# Mutating a nanobody against a BrnT family toxin

The target, a bacterial BrnT family toxin: MEFRWIEWNVQHIAQHGVEPEEAEEVVLTGVTMKGREDTLIATGPTSEGRFLFVVYKKDGNQVFVITARNMTEKEKRSWRKRYGKKKRRP

The starting binder, a nanobody (VHH): QVQLQESGGGLVQPGGSLRLSCAASGDISRYFGRGWYRQSPGKQRELVATIDSDGETNHVYSVKGRFTISRENAKNAWYLQMNSLKPEDTGVYYCHAADYSLKESWGQGTQVTVSS

Predicted starting complex, target first:
Amino acid sequence: MEFRWIEWNVQHIAQHGVEPEEAEEVVLTGVTMKGREDTLIATGPTSEGRFLFVVYKKDGNQVFVITARNMTEKEKRSWRKRYGKKKRRP
Amino acid sequence: QVQLQESGGGLVQPGGSLRLSCAASGDISRYFGRGWYRQSPGKQRELVATIDSDGETNHVYSVKGRFTISRENAKNAWYLQMNSLKPEDTGVYYCHAADYSLKESWGQGTQVTVSS
Repeated sequence: MEFRWIEWNVQHIAQHGVEPEEAEEVVLTGVTMKGREDTLIATGPTSEGRFLFVVYKKDGNQVFVITARNMTEKEKRSWRKRYGKKKRRP
Repeated sequence: QVQLQESGGGLVQPGGSLRLSCAASGDISRYFGRGWYRQSPGKQRELVATIDSDGETNHVYSVKGRFTISRENAKNAWYLQMNSLKPEDTGVYYCHAADYSLKESWGQGTQVTVSS
């Protein structure tokens, strides 16, 4: 995957305090679902434990992040219930 | 691929208002990144405001509360309402569109001059 960052989308997600690297991590590791108008949505935590909701578009190998925000507390609870797994490890 | 044309610039006194319009010709449907940039005399071109396909906006700090970006999907147009203008806002304003294939489109620019 090749992420495309321009001033537009960097600043657009910065309004929610999201750095490009955080959005990339969630796109690569999160749960993917379809969004509106051929967009994709990735949800899940970063390695630092921050839960993001990332809307992006994919064209072949290229990914354009349109927006990214923190998940709400309700969204995080639902996400953990559906996809979270308790594991005995470090 | 798309062509962008700004309008609405001009000369205005400090504290005045202008409304910039960007009209797109061609297929704008693949362009999710829409915005306004400006270039002040002796400075680099800088982002002013962004709007996405869901209507979510962002404005840089120096214009927040004074400028408002908006769009009109049915007309393939977006706008910058500029209120409480200051001399520091003087510059050439460019509309901008970007898509996920790395193509960016720029208008030719419209001059905004804020002067006593």

The site on the target spans helices (Glu7, Trp8, Gln11, His12, Gln15, His16), strands (Arg36, Lys57, Asp59, Gln62, Val63, Phe64, Ile66, Thr67) and loops (Arg4, Ile6, Glu37). It presents a mixture of aromatic, aliphatic, polar and charged side chains.

All structures and binding effects here are computed by a model, and none is measured. Residues are numbered sequentially along each chain, without an antibody numbering scheme. Each candidate is made by mutating the parent sequence, meaning the best binder up to that point.

## The binder's CDR loops

Candidate 1. Do Gly35Leu in CDR1 and His96Asp and Ala98Val in CDR3 reduce the binder's predicted hold on the target?

Result: Yes, the predicted hold is reduced. The model cannot place either the starting binder or this candidate on the target with confidence, so there are no reliable contacts to explain the drop. Any comparison between such uncertain structures deserves caution.

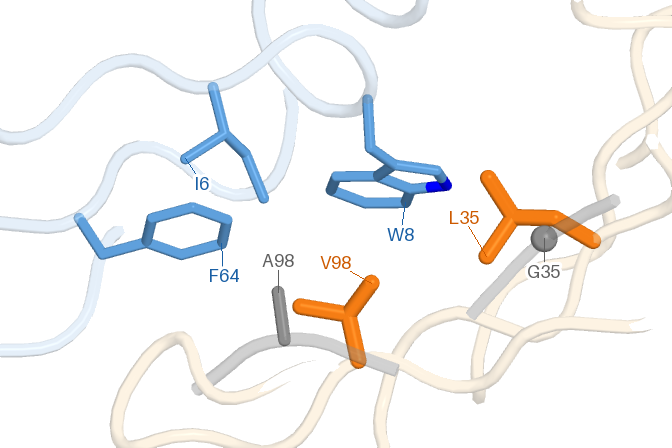
Ala98Val and Gly35Leu near target Ile6, Trp8 and Phe64, with old side chains in gray, new ones in orange and target residues in blue. Dashes in these pictures mark polar contacts in a single prediction; some don't hold up in repeat predictions, and the text doesn't count them.

Candidate 2. Is binding predicted to be tighter or looser after Thr50Val in CDR2 and Asp99Tyr and Tyr100Arg in CDR3?

Result: Looser, by prediction. The mutations remove a hydroxyl from CDR2 and make CDR3 more positive, but the binder's position remains uncertain and the cause cannot be traced.

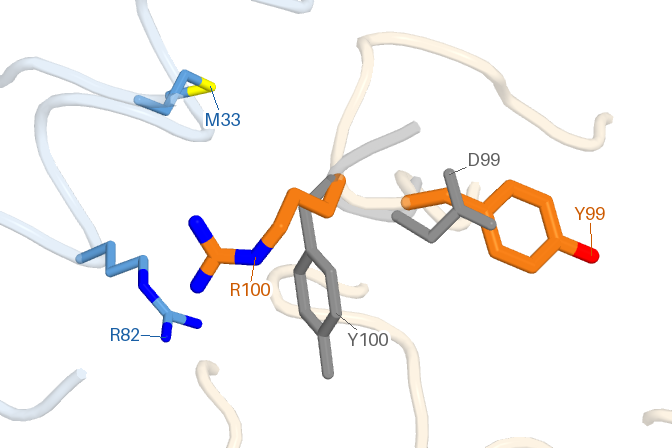
Tyr100Arg and Asp99Tyr with target Met33 and Arg82, the old binder superimposed on the new pose.

Candidate 3. Do Phe32Trp and Gly33Val in CDR1, with Asp52Trp in CDR2, compromise modelled binding relative to the parent sequence?

Result: Yes, modelled binding is compromised. All three side chains grow, yet the extra nonpolar surface does not give the binder a well-defined place on the target.

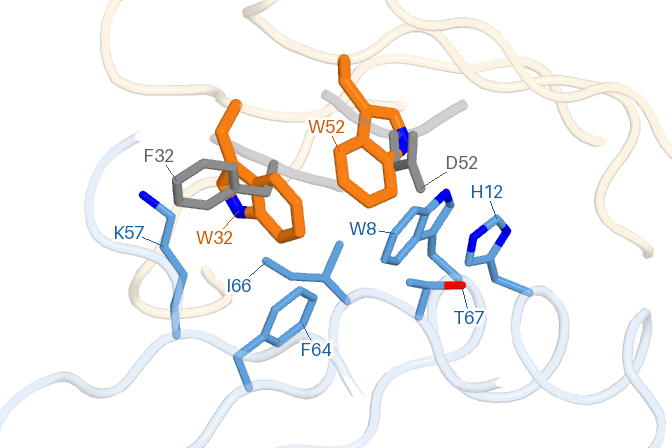
Asp52Trp and Phe32Trp with target Trp8, His12, Lys57, Phe64 and Ile66.

Candidate 4. Can Asn58Phe in CDR2 be adopted without an expected loss of binding?

Result: Yes, binding is expected to hold roughly steady. An aromatic ring replaces a small amide, and the docking is unresolved both before and after. With no clear gain, the mutation is not kept.

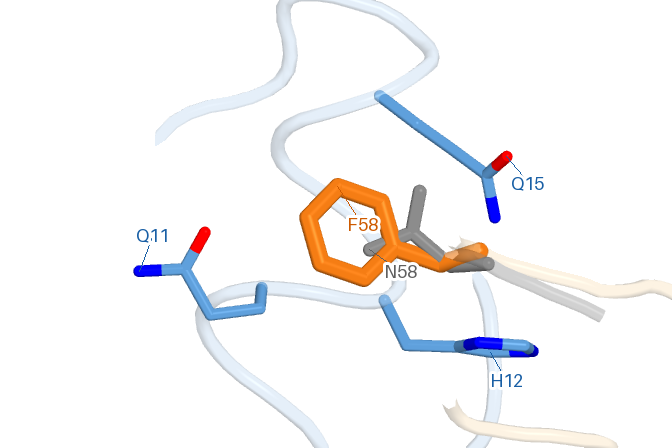
Asn58Phe with target Gln11, His12 and Gln15.

Candidate 5. Do Ile51Thr in CDR2 and Tyr100His and Glu104Gln in CDR3 weaken the computed hold?

Result: Yes, the computed hold weakens. The candidate gives up a hydrophobic side chain, a phenol ring and a negative charge. Without a dependable structure, their effects cannot be told apart.

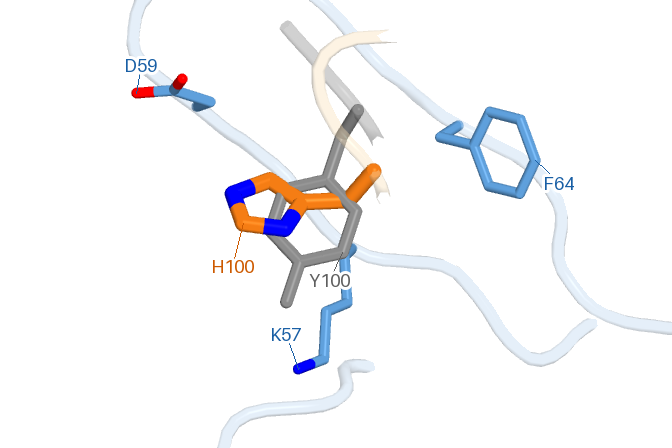
Tyr100His with target Lys57, Asp59 and Phe64.

Candidate 6. Does predicted binding tighten or loosen with Phe32Ile in CDR1 and Thr50Ile and Ile51Pro in CDR2?

Result: It is predicted to loosen. Proline restricts the backbone and removes a hydrogen-bond donor, which might disturb CDR2. That is only a guess, since the mutations come together and the complex is still poorly defined.

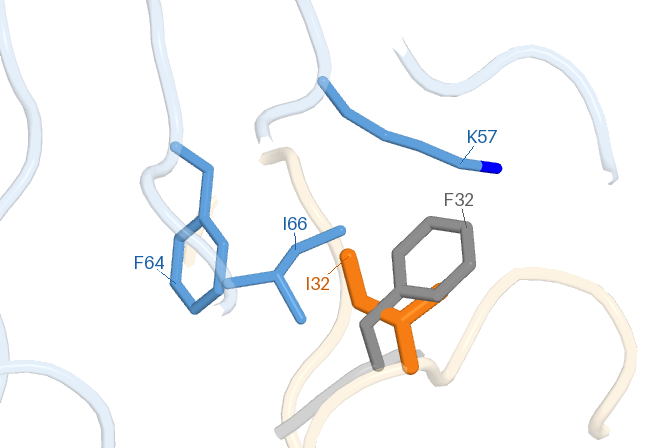
Phe32Ile with target Lys57, Phe64 and Ile66.

Candidate 7. Is modelled binding compromised by Gly33Tyr and Arg34Phe in CDR1 together with Ala98Tyr in CDR3?

Result: Yes, modelled binding falls below that of the parent sequence. Aromatic residues are common in antibody interfaces, but adding these three produces no convincing binding geometry and no contacts to interpret.

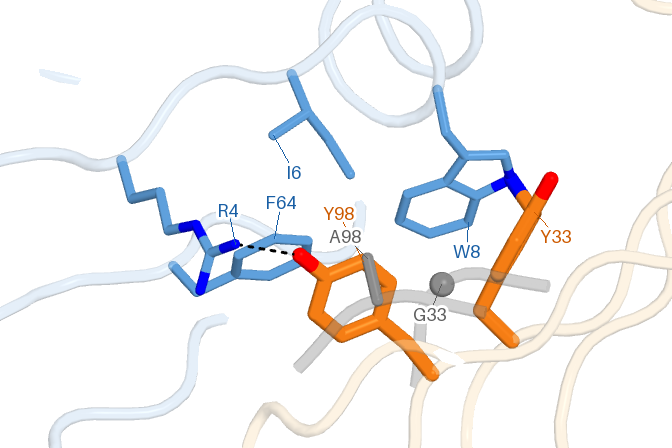
Ala98Tyr and Gly33Tyr with target Arg4, Ile6, Trp8 and Phe64.

Candidate 8. Can Phe32Leu in CDR1 and His96Ala and Ser101Asp in CDR3 be introduced at no predicted cost?

Result: No, binding is expected to drop. Two rings are removed and an acid is added, but the binder's placement is too doubtful to show which matters. The starting binder is still the parent sequence.

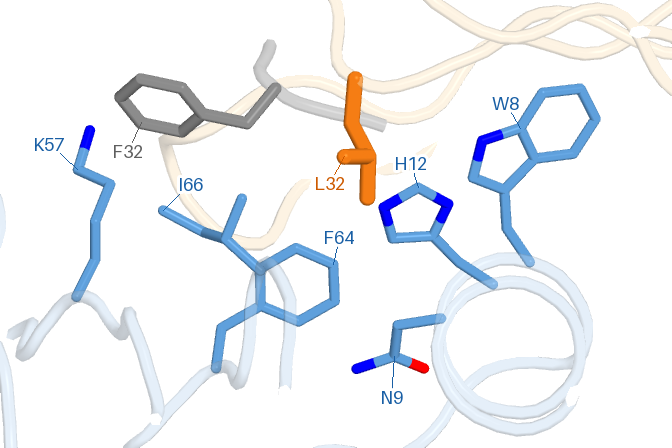
Phe32Leu with target Trp8, His12, Lys57, Phe64 and Ile66.

## CDR3 and the target's strands

Candidate 9. Does Ala98Ile in CDR3 reduce how well the binder is predicted to hold the target?

Result: No, the predicted hold becomes far firmer. With alanine the binder has no reliable placement, whereas with isoleucine it docks confidently, with Ile98 resting against target Phe64.

This mutation comes alone, so it earns the credit. A plausible reading is that the branched hydrocarbon reaches an aromatic surface that a methyl group cannot cover. Valine and tyrosine here belong to poorer candidates and may be too short and too bulky, though their companion mutations cloud the comparison. This candidate becomes the parent sequence.

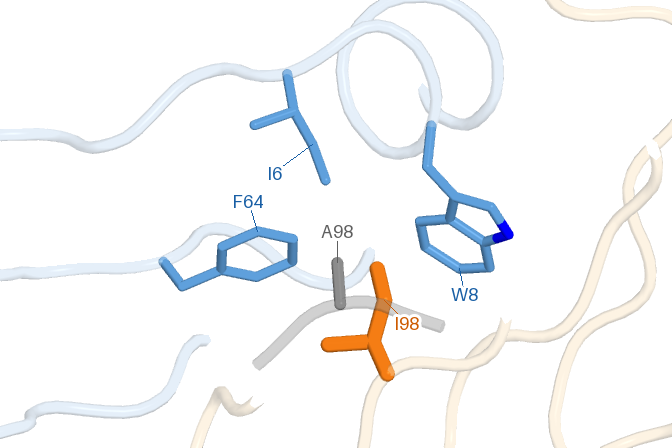
Ala98Ile with target Ile6, Trp8 and Phe64.

Candidate 10. Is computed binding tighter or looser after Asp52Tyr in CDR2 and Tyr100Asn and Leu102Gln in CDR3?

Result: Far looser in the computation, and the docking becomes uncertain again. In the parent sequence, binder Asp52 lies against target Trp8 and His12 and hydrogen-bonds to the histidine. Binder Tyr100 leans on target Glu37 and Thr39 and makes a backbone hydrogen bond to target Lys57. Binder Leu102 makes a backbone hydrogen bond to target Arg4 and nestles against target Lys57, Asp59 and Phe64.

Tyrosine may crowd the site of a compact hydrogen-bond acceptor, while the two amides offer less nonpolar surface than the residues they replace. Any of the three could be responsible, and none is kept.

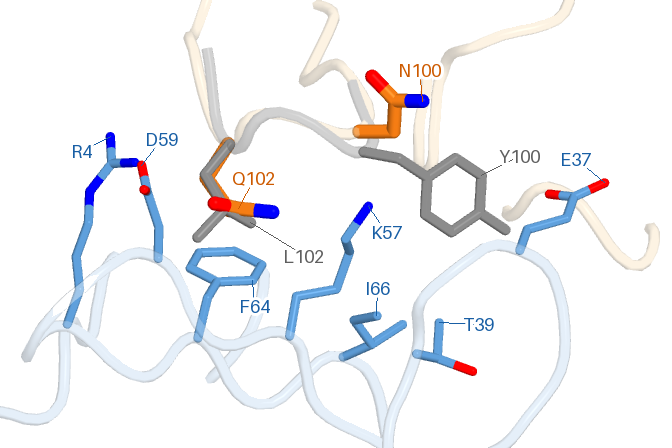
Leu102Gln and Tyr100Asn with target Arg4, Glu37, Thr39, Lys57, Asp59 and Phe64.

Candidate 11. Does Leu102Ile in CDR3 compromise predicted binding relative to the parent sequence?

Result: Yes, predicted binding suffers. Isoleucine keeps leucine's backbone hydrogen bond to target Arg4 and its contacts with target Lys57, Asp59 and Phe64. It also presses against that arginine, and binder Glu104 comes to touch target Ile6. These contacts do not explain the loss. Leucine stays in the parent sequence.

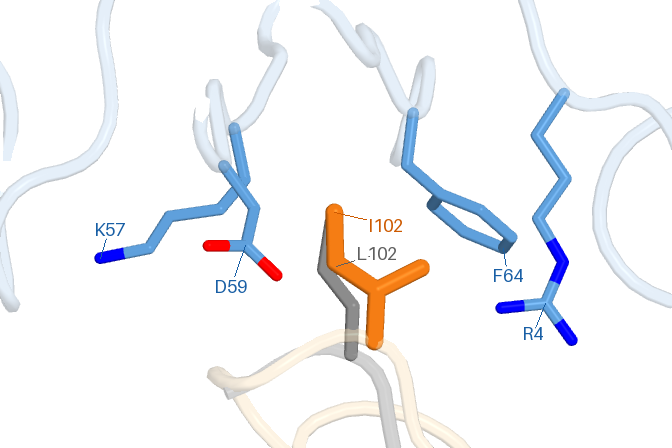
Leu102Ile with target Arg4, Lys57, Asp59 and Phe64.

## The helical face and the surroundings of target Asp59

Candidate 12. Can Glu56Asp and Asn58Phe in CDR2, with Ser101Lys in CDR3, be adopted without an expected loss of binding?

Result: Yes, binding is expected to improve. Binder Glu56 only grazes target Gln15 and His16, whereas the shorter Asp56 hydrogen-bonds to that histidine. Binder Asn58 touches target Gln15, and the broader Phe58 spans target Gln11 as well, one helical turn away. Binder Ser101 scarcely reaches target Asp59, while the long, positive Lys101 forms a salt bridge with it.

Elsewhere, binder Thr50 gains packing and a hydrogen bond with target His12, binder Phe32 trades target Trp8 for target Lys57, and binder Tyr100 leaves target Glu37 and Thr39. Each mutation looks chemically suitable, but none can be singled out. Asn58Phe alone makes little difference in candidate 4, although that binder is not reliably docked. All three are carried forward.

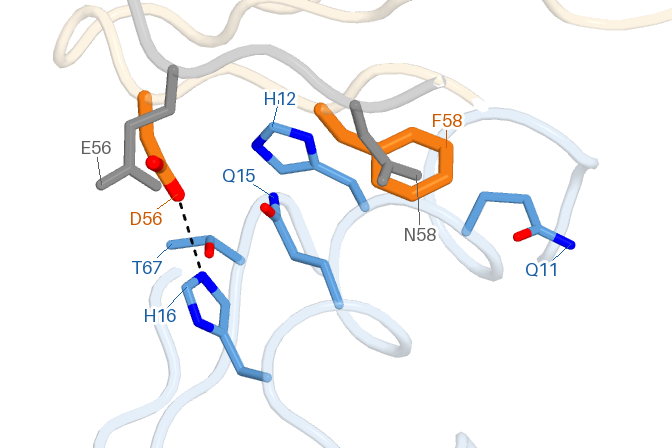
Glu56Asp and Asn58Phe with target Gln11, His12, Gln15 and His16.

Candidate 13. Does Leu102Ser in CDR3 reduce the modelled hold on the target?

Result: Yes, the modelled hold is reduced. Serine keeps the backbone hydrogen bond to target Arg4 and touches both that residue and target Phe64, but it loses leucine's contacts with target Asp59 and Gln62. Binder Thr50 also loses its packing against target His12. A small polar side chain probably fills this space poorly, even with the backbone bond intact. The parent sequence is unchanged.

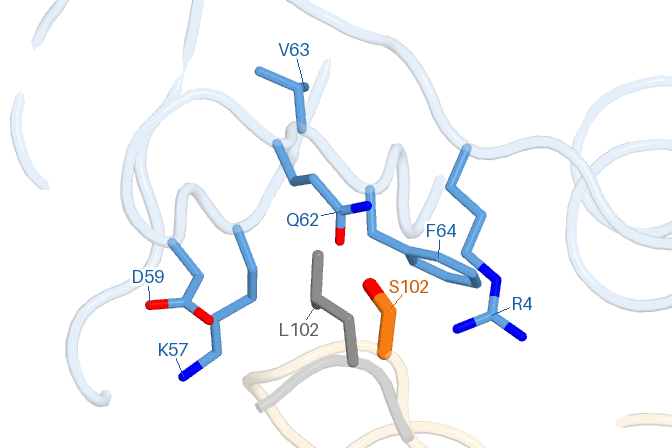
Leu102Ser with target Arg4, Asp59, Gln62 and Phe64.

Candidate 14. Is binding predicted to be tighter or looser after Gly35Phe in CDR1?

Result: Far looser, the model predicts, and it can no longer settle on a placement. Binder Gly35 sits just within reach of target Trp8. Such light contact can look like an empty space to fill, but the absence of a side chain may be what leaves room for the target's indole ring. The decline of candidate 1, which includes Gly35Leu, is weakly consistent with this. Glycine stays.

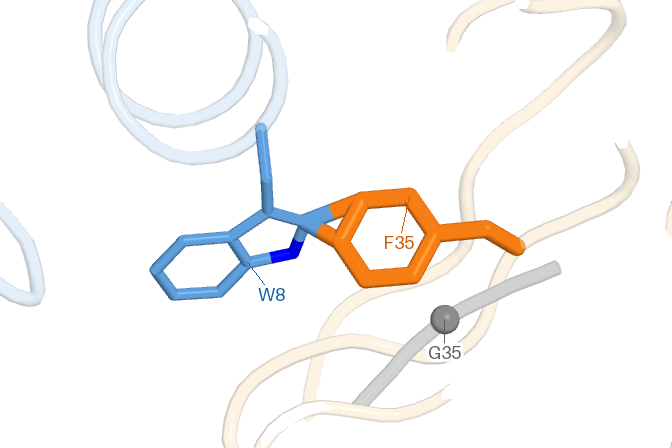
Gly35Phe with target Trp8.

Candidate 15. Does Tyr100Arg in CDR3 compromise computed binding relative to the parent sequence?

Result: No, computed binding roughly matches it. Tyrosine and arginine alike only brush target Lys57 and Asp59, suggesting that this side chain contributes little in the present arrangement. The salt bridge from binder Lys101 to target Asp59 disappears without an evident penalty, so it may be dispensable, or its loss may be offset. Tyrosine is retained.

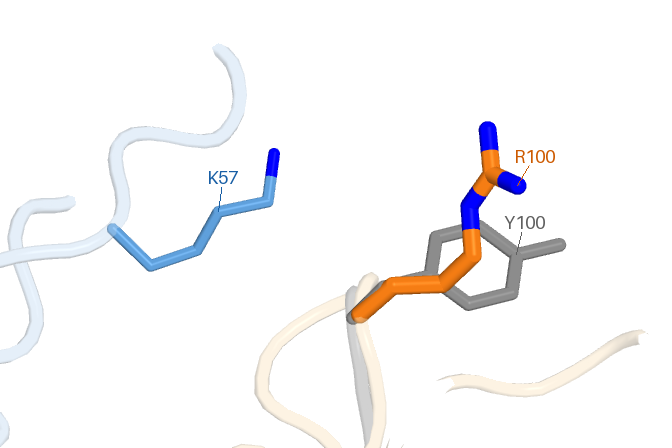
Tyr100Arg with target Lys57.

Candidate 16. Can Leu102Ile be made in the current parent sequence at no predicted cost?

Result: Yes, binding is predicted to improve. Isoleucine preserves the backbone hydrogen bond to target Arg4 and leucine's contacts with target Asp59, Gln62 and Phe64, and adds packing against target Arg4, Lys57 and Val63.

The same mutation is unfavorable in candidate 11, and the two backgrounds differ only at binder positions 56, 58 and 101. Isoleucine branches closer to the backbone than leucine, and those changes, perhaps the neighboring lysine, may seat CDR3 in a way that suits this shape. A mutation's value can thus depend on the sequence around it. Ile102 is carried forward.

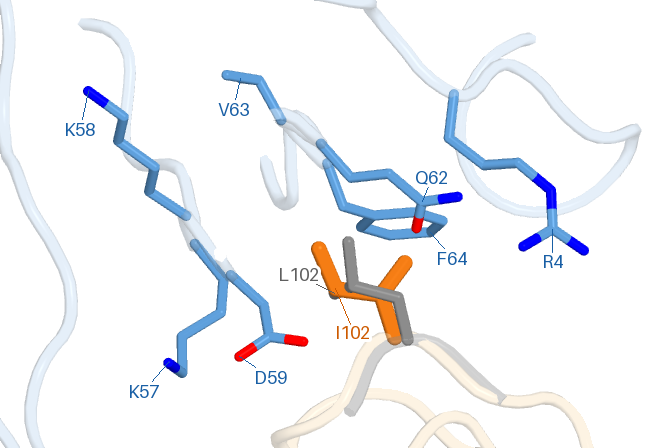
Leu102Ile with target Arg4, Lys57, Asp59, Gln62, Val63 and Phe64.

## Around target Trp8 and Ile66

Candidate 17. Do Tyr31Phe, Phe32Ile and Arg34Trp, all in CDR1, weaken the predicted hold?

Result: No, the predicted hold becomes firmer. Binder position 31 has no persistent target contact before or after. Binder Ile32 meets target Lys57, Phe64 and Ile66 just as phenylalanine does, and binder Trp34 keeps arginine's backbone hydrogen bond to target Trp8. Elsewhere, binder Lys101 gains packing against target Asp59, and binder Asp52 loses contact with target Trp8.

The mutated positions keep the same partners, so the contacts do not clearly account for the gain. Phe32Ile also appears in the poorer candidate 6, with different companions, and cannot be credited alone. All three mutations enter the parent sequence.

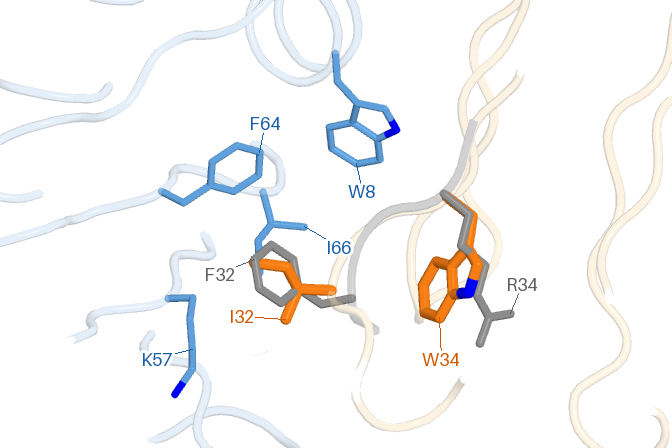
Phe32Ile and Arg34Trp with target Trp8, Lys57, Phe64 and Ile66.

Candidate 18. Is modelled binding tighter or looser after Ile51Thr and Asp52Leu in CDR2 and Ile98Leu in CDR3?

Result: Far looser in the model. Binder Thr51 loses isoleucine's faint contact with target Trp8 and His12. Binder Leu52 lies against both rings but cannot make aspartate's hydrogen bond to the histidine. Binder Leu98 still touches target Trp8 and Phe64 but, unlike isoleucine, misses target Ile6.

The changes spread. Binder Trp34 loses its backbone hydrogen bond to target Trp8, and binder Thr50 loses its bond and packing with target His12. New hydrogen bonds join binder Thr50 to target Trp8, binder Asp56 to target His12 and, through the backbone, binder Tyr100 to target Lys57, but they evidently do not compensate. A disturbed polar network and a poorer hydrophobic fit are both plausible causes. None of these mutations is kept.

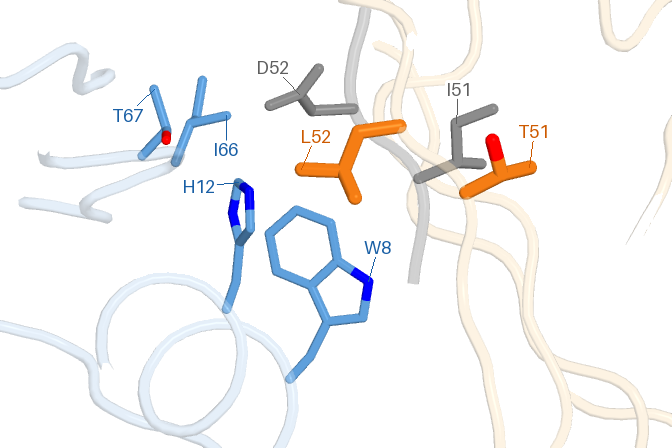
Asp52Leu and Ile51Thr with target Trp8, His12, Ile66 and Thr67.

## The whole interface

The best design overall is candidate 17, which carries Tyr31Phe, Phe32Ile, Arg34Trp, Glu56Asp, Asn58Phe, Ala98Ile, Ser101Lys and Leu102Ile. Its interface is confidently modelled, and it is predicted to bind far better than the starting nanobody.

Its sequence: QVQLQESGGGLVQPGGSLRLSCAASGDISRFIGWGWYRQSPGKQRELVATIDSDGDTFHVYSVKGRFTISRENAKNAWYLQMNSLKPEDTGVYYCHAIDYKIKESWGQGTQVTVSS

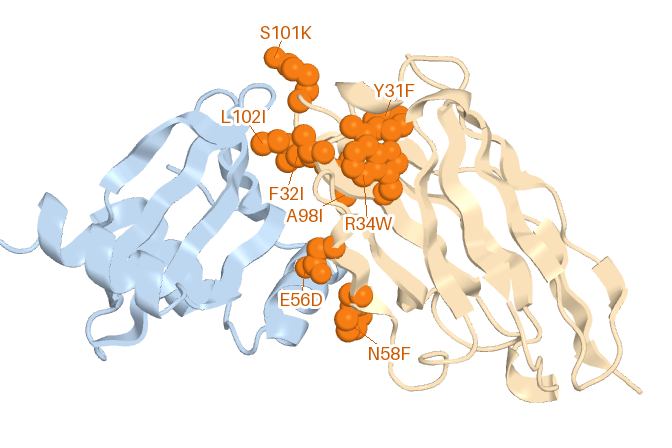
The whole final complex, with the target in pale blue, the binder in pale orange and side chains that differ from the start as orange spheres.

The predictions favor a binder that covers the target's hydrophobic patch of Ile6, Trp8, Phe64 and Ile66 with branched aliphatic side chains. Binder Ile98 has the clearest support, and binder Ile32 and Ile102 join it around target Phe64. Binder position 102 favors leucine or isoleucine, depending on the surrounding sequence. Target Trp8 is met by binder His96 and a backbone hydrogen bond from binder Trp34, with glycine favored at binder position 35.

Along the helical face, the favored design uses short polar side chains: binder Thr50 and Asp52 bond to target His12, and binder Asp56 to target His16. Binder Phe58 covers target Gln11 and Gln15, while backbone hydrogen bonds link binder Thr57 to target Gln15 and the binder's framework Leu47 to target Glu7. Salt bridges pair binder Asp54, Lys101 and Glu104 with target Arg36, Asp59 and Arg4, respectively, though none is shown to be essential.

The predictions argue against bulk at binder position 35 and a small polar residue at 102. With less certainty, because the mutations come in groups, they also disfavor replacing binder Asp52 with a large hydrophobic residue or changing binder Ile98, even to leucine.